User: How does this nanobody sit on its target, a bis(5'-nucleosyl)-tetraphosphatase (asymmetrical) from Mycoplasmatota?
Target: MKYEKSCGAIVLKNIESKLYVLLVQQTAGHWTFPKGHVEKNETEIETALREVKEETNVDIEILEGFREKNVYSPFFNISKEVIFFLGKPINFDLKNRPGEIDVVEWVLVNDALINKITHDANRKILQKAVDFYINNYWKYDK
Starting nanobody: QVQLVETGGGLVQPGGSLRLSCTASGFDISKGSSTWYRQAPGKQRELVAVIWPGIDNTNYTDSVRGRFTISRDNTKNMVYLQMNSLKPEDTAVYYCNVGSSDSWGQGTQVTVSS

This is the structural model for those sequences.
């Protein structure tokens, strides 16, 4: 059994009272959050910050109190764990990582949930992230 | 512990209407998203509609857009799905969910047939 660990972030921005999430389309066509493998001597948060930057060119601030995990087996004898944090963008200049990411896009959260995100596990994590953001950060942005 | 009870399903002819209700307990629906899913025989459960608190946003899958309306009553802790212009393809067991919980109710059967 081989074990793989990746970290990434659900990155949310509020524009004129509409909530957007940062999504990437991988070369296989899947829409998901930016994420990637933990490198030697990285913490989970260091991995998330690096992978979001590499895949999207976005620098983020991690919002405290949110950490969600998805565990699945993409292939026989592989167990994959993906840890997602919640972030807000420091910059907005999008650039995909050539060869791995075809599209990087800010998507309205409810459109992301219904139409864009490929896998149910990621839809559920998005719901949890947005619920957490609304309850803990949204009110203080006004 | 979240508990969900769906009601309002039934047998209806094409073009008809039904209003589904969802009573939630153990979760304050004003604190998170509410959703409706459906599951037709032999198919996986699919998300149909979503409503978010505080940002007053709804969205729907293309197959039901313009025909279904999700709403909520925070004082009664209830979520609704108004279904108009029903088609045989809408035949399914309908489930609500709140706050992306792992709890599911028994659902309510909607059957659209001549």
């Amino acid at each position: 059994m081989k074990y793989e660990k990746s970290c990434g972030a659900i990155v949310l921005k509020n524009i004129e009272s509409k909530l957007y999430v940062l999504l990437v389309q991988q070369t296989a066509g899947h829409w998901t959050f930016p994420k990637g493998h933990v490198e030697k001597n990285e913490t989970e948060i260091e991995t998330a910050l690096r992978e979001v930057k590499e895949e999207t060119n976005v620098d983020i601030e991690i919002l405290e109190g949110f950490r969600e995990k998805n565990v699945y087996s993409p292939f026989f004898n592989i167990s994959k764990e993906v840890i997602f944090f919640l972030g807000k963008p420091i910059n907005f200049d999008l650039k995909n990582r050539p060869g791995e990411i075809d599209v990087v896009e800010w998507v309205l959260v409810n459109d992301a949930l219904i139409n864009k995100i490929t896998h149910d596990a990621n839809r559920k994590i998005l719901q949890k992230a947005v619920d957490f953001y609304i309850n803990n950060y949204w009110k203080y942005d006004k | 512990q979240v508990q969900l009870v769906e009601t309002g399903g039934g047998l209806v002819q094409p073009g008809g209407s039904l209003r589904l209700s969802c009573t939630a307990s153990g979760f304050d629906i004003s604190k998170g998203s509410s959703t409706w899913y459906r599951q037709a025989p032999g198919k996986q459960r699919e998300l149909v509609a979503v409503i978010w608190p505080g940002i007053d946003n709804t969205n729907y899958t293309d197959s039901v857009r313009g025909r279904f309306t999700i709403s909520r009553d925070n004082t009664k802790n209830m979520v609704y799905l108004q279904m108009n212009s029903l088609k045989p393809e809408d035949t399914a067991v309908y489930y609500c969910n709140v706050g992306s919980s792992d709890s599911w109710g028994q659902g309510t059967q909607v059957t659209v047939s001549s």

Model: All structures and binding effects here are computed, not measured. Numbering runs sequentially along each chain, without an antibody scheme.

The nanobody lies against a helical surface. In CDR1, S33 hydrogen-bonds to target Q127 and D131, and the K31 backbone to N135. In CDR2, W52 covers target V109, L113, Q127 and V130, I55 meets W138, and T58 and N59 hydrogen-bond to N110. Binder L47, V50 and T61 gather around target I114. In CDR3, S100 bonds to the target's K124 backbone and rests on Q127. Each step modifies the template, the best design so far.

User: Would S33->T make the binder better?

Model: Probably not; predicted binding is worse. Threonine keeps this CDR1 position's hydrogen bonds to target D131 but loses the one to Q127. Its extra methyl may hinder the hydroxyl from serving both partners.

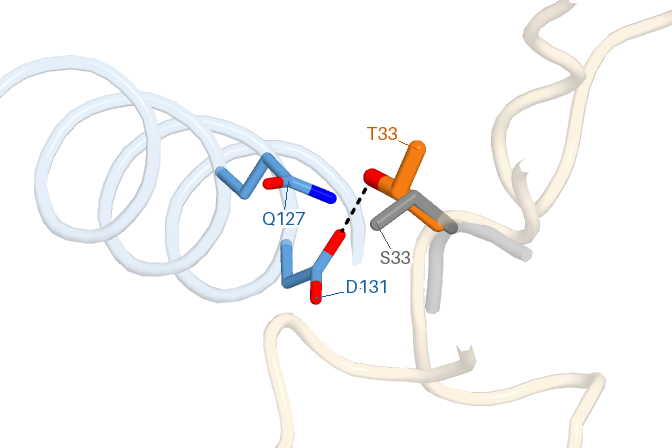
S33->T near target Q127 and D131, with the old side chain gray, the new one orange and target residues blue. Here and below, any dashes link polar atoms that lie close in one sampled model; a bond that most other predictions lack is treated as absent in the text.

User: Can I order S33->Y without worrying about losing binding?

Model: No, predicted binding drops sharply. The model finds no reliable placement for the variant. Serine fits close against target Q127 and D131, and a tyrosine ring is probably too large for that space.

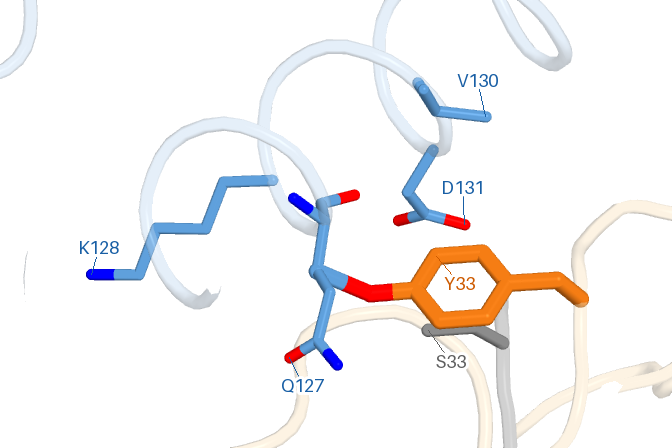
S33->Y beside target Q127, K128, V130 and D131.

User: Could N57->Y + N59->W boost binding?

Model: No, the pair is predicted to weaken binding greatly. In the template's CDR2, N57 only grazes target N110, while N59 bonds to the N110 backbone and lies against N110 and I114. With both aromatics, the binding mode is uncertain. Crowding or loss of that bond could be responsible, but the substitutions cannot be judged separately.

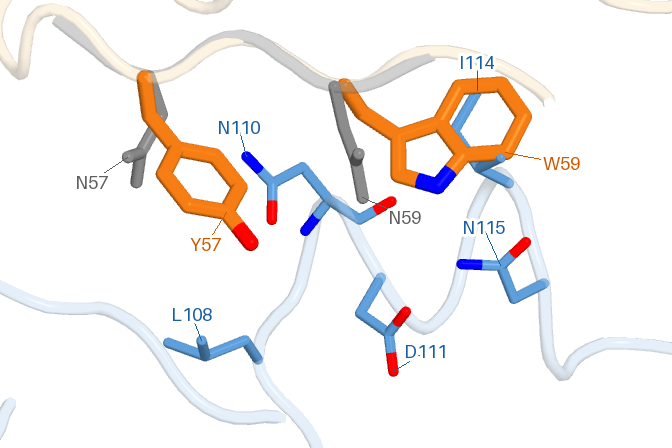
N57->Y + N59->W laid onto the template's pose, near target N110, D111 and I114.

User: True or false: with G99->Y, the binder no longer binds as well as the template.

Model: True, it is predicted to bind less well. In CDR3, G99 hardly reaches target D131. Tyrosine presses against it, as does binder W52 now, but S100 loses its packing on Q127. The ring may displace the loop, and it makes a poor partner for a carboxylate.

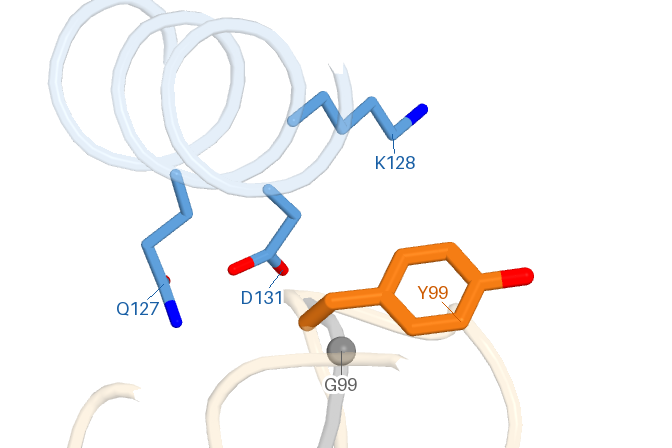
G99->Y with target Q127, K128 and D131.

User: Is binding lower or higher after W52->L + N57->E?

Model: Higher, by prediction, and this becomes the template. Leucine touches target V109 and N110, a smaller footprint than tryptophan's, while E57 turns a glancing contact with N110 into a backbone hydrogen bond. Binder S33 loses its bond to Q127, and L47 and V50 leave target L113. The gain despite these losses may reflect a more comfortable CDR2 fit, though this step cannot divide the credit.

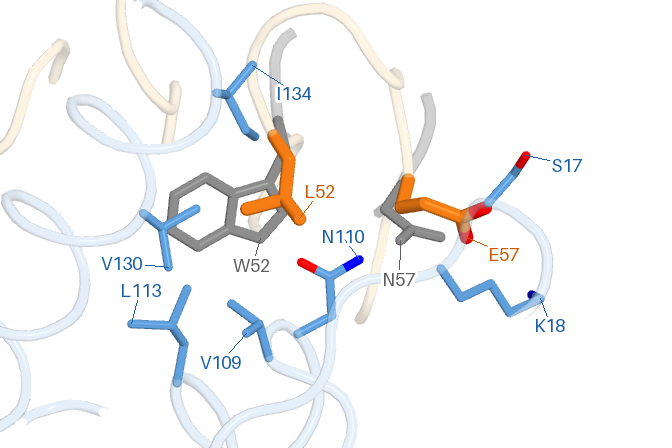
W52->L + N57->E among target K18, V109, N110, L113 and V130.

User: Choose one label for L52->F + S100->Y: beneficial, detrimental, or neutral.

Model: Detrimental, and strongly so in the prediction. The template has L52 on target V109 and N110, and S100 on Q127; the variant has no dependable pose. Size at 52 alone is an unconvincing explanation, since the starting design accommodates tryptophan.

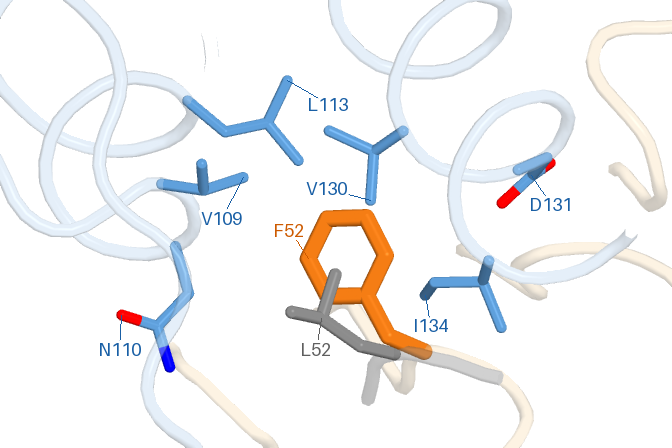
L52->F with target V109, N110, L113 and V130.

User: Would S33->T make the binder better on this template?

Model: Probably, yes; predicted binding improves, and T33 joins L52 and E57 in the template. Threonine preserves both the backbone and side-chain bonds to target D131, and binder S100 gains a hydrogen bond to Q127. In the starting design, this substitution costs position 33 its Q127 bond. Here that bond is already gone, which may explain the reversal.

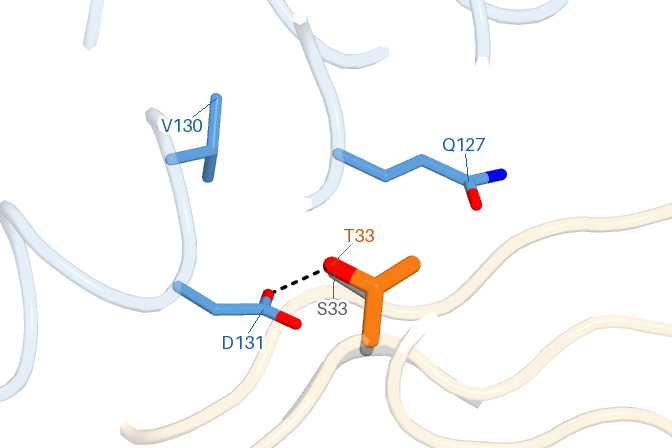
S33->T beside target Q127, V130 and D131.

User: Can I order G54->L without worrying about losing binding?

Model: Yes, predicted binding holds about steady. G54 in CDR2 has no lasting target contact, whereas leucine reaches I134. That hydrophobic contact brings no clear gain, so the template keeps glycine.

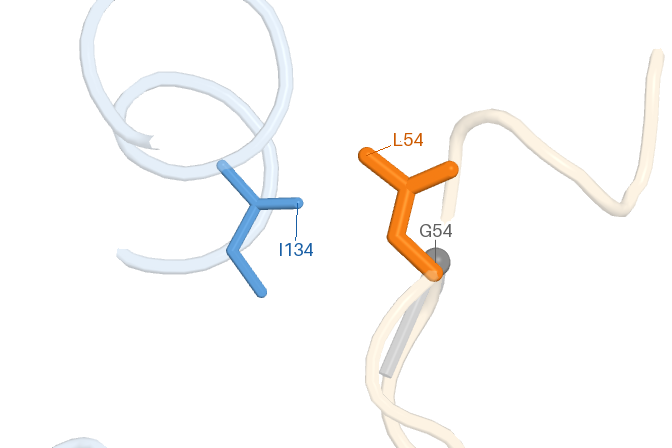
G54->L next to target I134.

User: Could L52->T + N59->L boost binding?

Model: No, binding is expected to fall steeply, and the model cannot place the variant with confidence. Threonine offers less hydrophobic surface to target V109 than L52 does. Leucine at 59 cannot reproduce asparagine's side-chain bond to the N110 backbone. Either loss could matter.

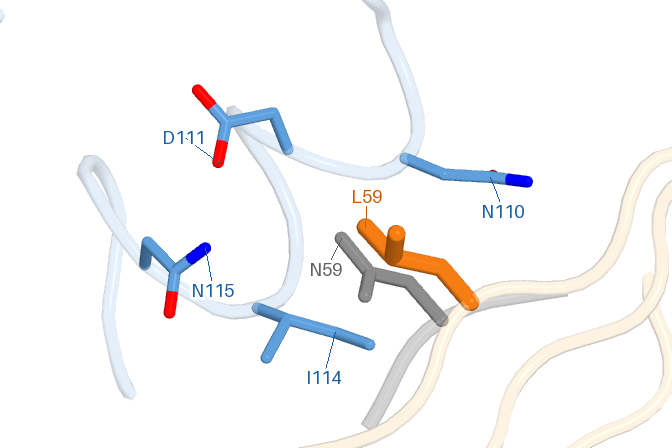
N59->L near target N110, D111 and I114.

User: True or false: with S100->Y alone, the binder no longer binds as well as the template.

Model: True, its computed binding is weaker. Serine both hydrogen-bonds to target Q127 and nestles against it; tyrosine gives that up to lean on K124. A short polar side chain seems better matched to this spot.

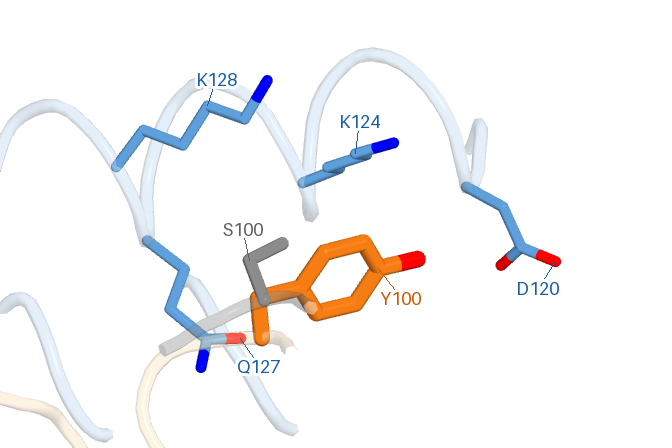
S100->Y with target K124, Q127 and K128.

User: Is binding lower or higher after E57->N?

Model: Lower, in the model, so E57 stays. In the current template it forms a salt bridge with target K18, on a strand beside the helices. Neutral, shorter asparagine merely brushes S17 and N110. This reversion isolates position 57 and suggests that the charge pair contributes.

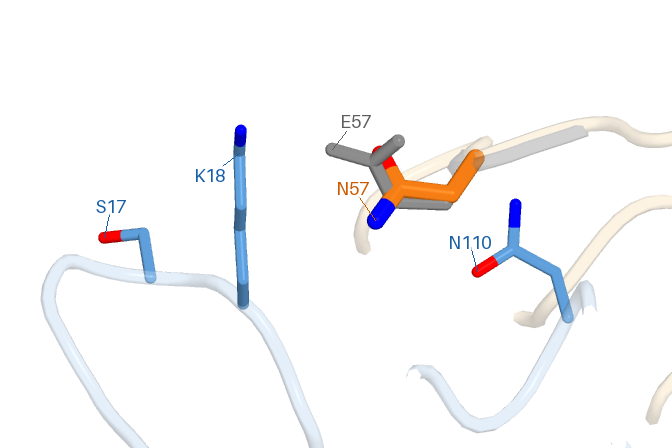
E57->N near target S17, K18 and N110.

User: Choose one label for K31->I + G99->S: beneficial, detrimental, or neutral.

Model: Detrimental, according to the prediction. Isoleucine retains the backbone bond to target N135 and adds packing there. S99 gains a hydrogen bond to D131, which glycine scarcely contacts, and binder V50 reaches N110. These added contacts do not explain the decline.

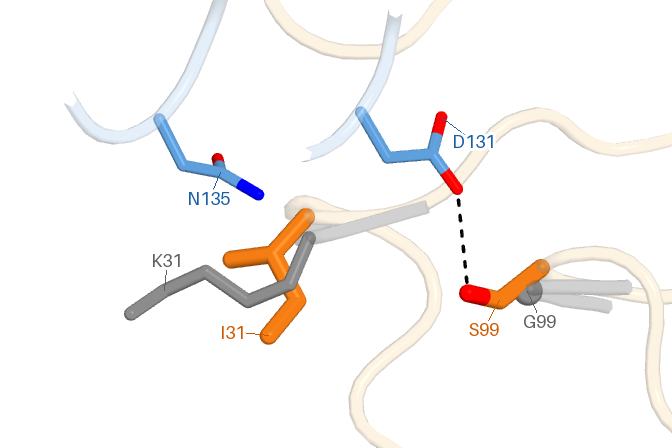
K31->I + G99->S with target D131 and N135.

User: Would G32->P + S100->T make the binder better?

Model: Probably not; modelled binding is worse. Proline in CDR1, like glycine, only skims target D131. T100 spreads across K124, Q127 and K128 but lacks serine's bond to Q127. Elsewhere, binder N59 bonds to D111 and the G99 backbone to Q127, while P53 leaves D131. The lost serine bond or proline's backbone constraint may outweigh the gains.

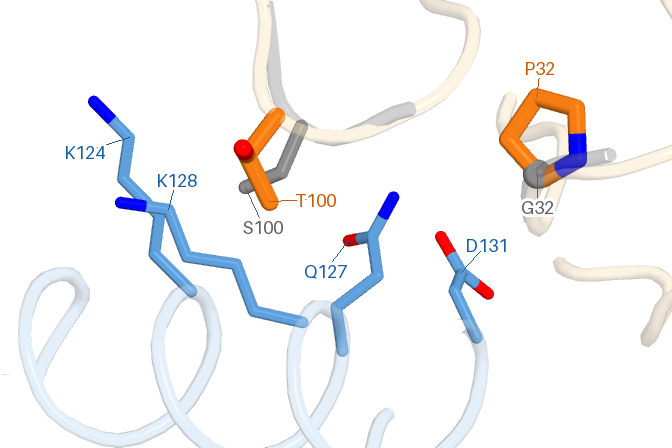
G32->P + S100->T among target K124, Q127, K128 and D131.

User: Can I order N59->D + S100->T without worrying about losing binding?

Model: No, binding is expected to drop. Aspartate still touches target N110 but loses the bond to its backbone and the contact with I114, and brings negative charge close to D111. T100 exchanges Q127 for packing on K128, while binder T61 picks up I114. Charge repulsion and the lost hydrogen bonds are all plausible causes.

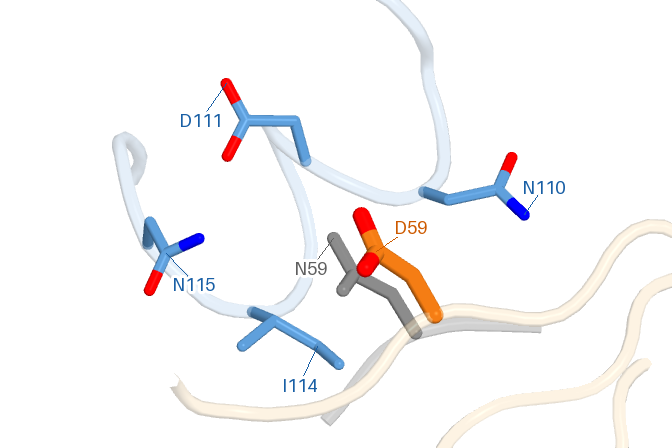
N59->D near target N110, D111 and I114.

User: Could G32->S + S100->F boost binding?

Model: No, the predicted loss is large. S32 remains at the margin of target D131. F100 lies across Q127, K128 and D131 but cannot make serine's hydrogen bond. New contacts from binder T33 to Q127, V50 to N110 and N59 to D111 do not compensate. A hydrophobic ring may suit this polar patch poorly, though losing glycine could also contribute.

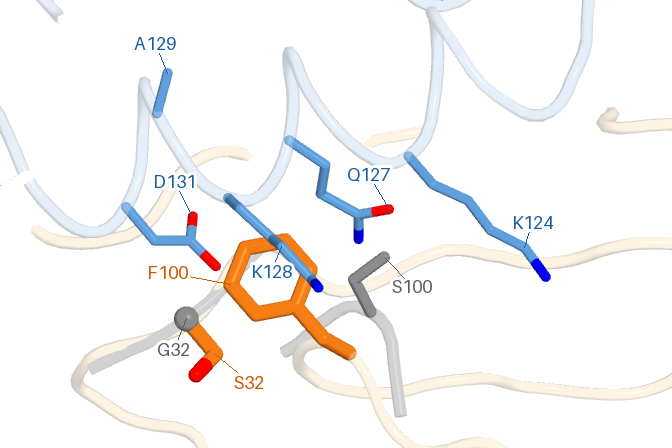
G32->S + S100->F beside target K124, Q127, K128 and D131.

User: Which design comes out best overall?

Model: The template carrying S33->T + W52->L + N57->E. It is predicted to bind far better than the start, with moderate confidence in the modelled interface.
Final nanobody: QVQLVETGGGLVQPGGSLRLSCTASGFDISKGTSTWYRQAPGKQRELVAVILPGIDETNYTDSVRGRFTISRDNTKNMVYLQMNSLKPEDTAVYYCNVGSSDSWGQGTQVTVSS

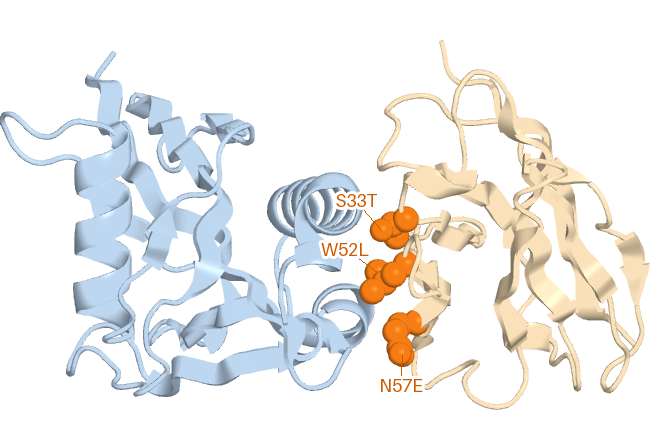
The final complex, with the target pale blue, the binder pale orange and side chains that differ from the start as orange spheres.

User: What does this target want from a binder?

Model: The predictions favor compact polar side chains against the Q127 and D131 helix: binder T33 for D131, given the revised CDR2, and S100 for Q127. They favor acidic E57 opposite target K18, and neutral N59 bonding to the N110 backbone.

Hydrophobic contacts lie between these sites, with binder L52 on V109, L47 and V50 on I114, P53 on I134, and I55 on I134 and W138. Leucine's advantage at 52 is seen only in combination. Backbone bonds from binder K31 to N135 and T58 to N110, and a salt bridge from binder D102 to K124, complete the interface.

The predictions argue against tyrosine at 33, 99 or 100. More tentatively, since the evidence comes from paired substitutions, they disfavor other replacements of S100, and bulk or negative charge at 59 near target D111. Extra contacts alone are a poor guide here; the favored designs preserve well-placed hydrogen bonds and pair opposite charges.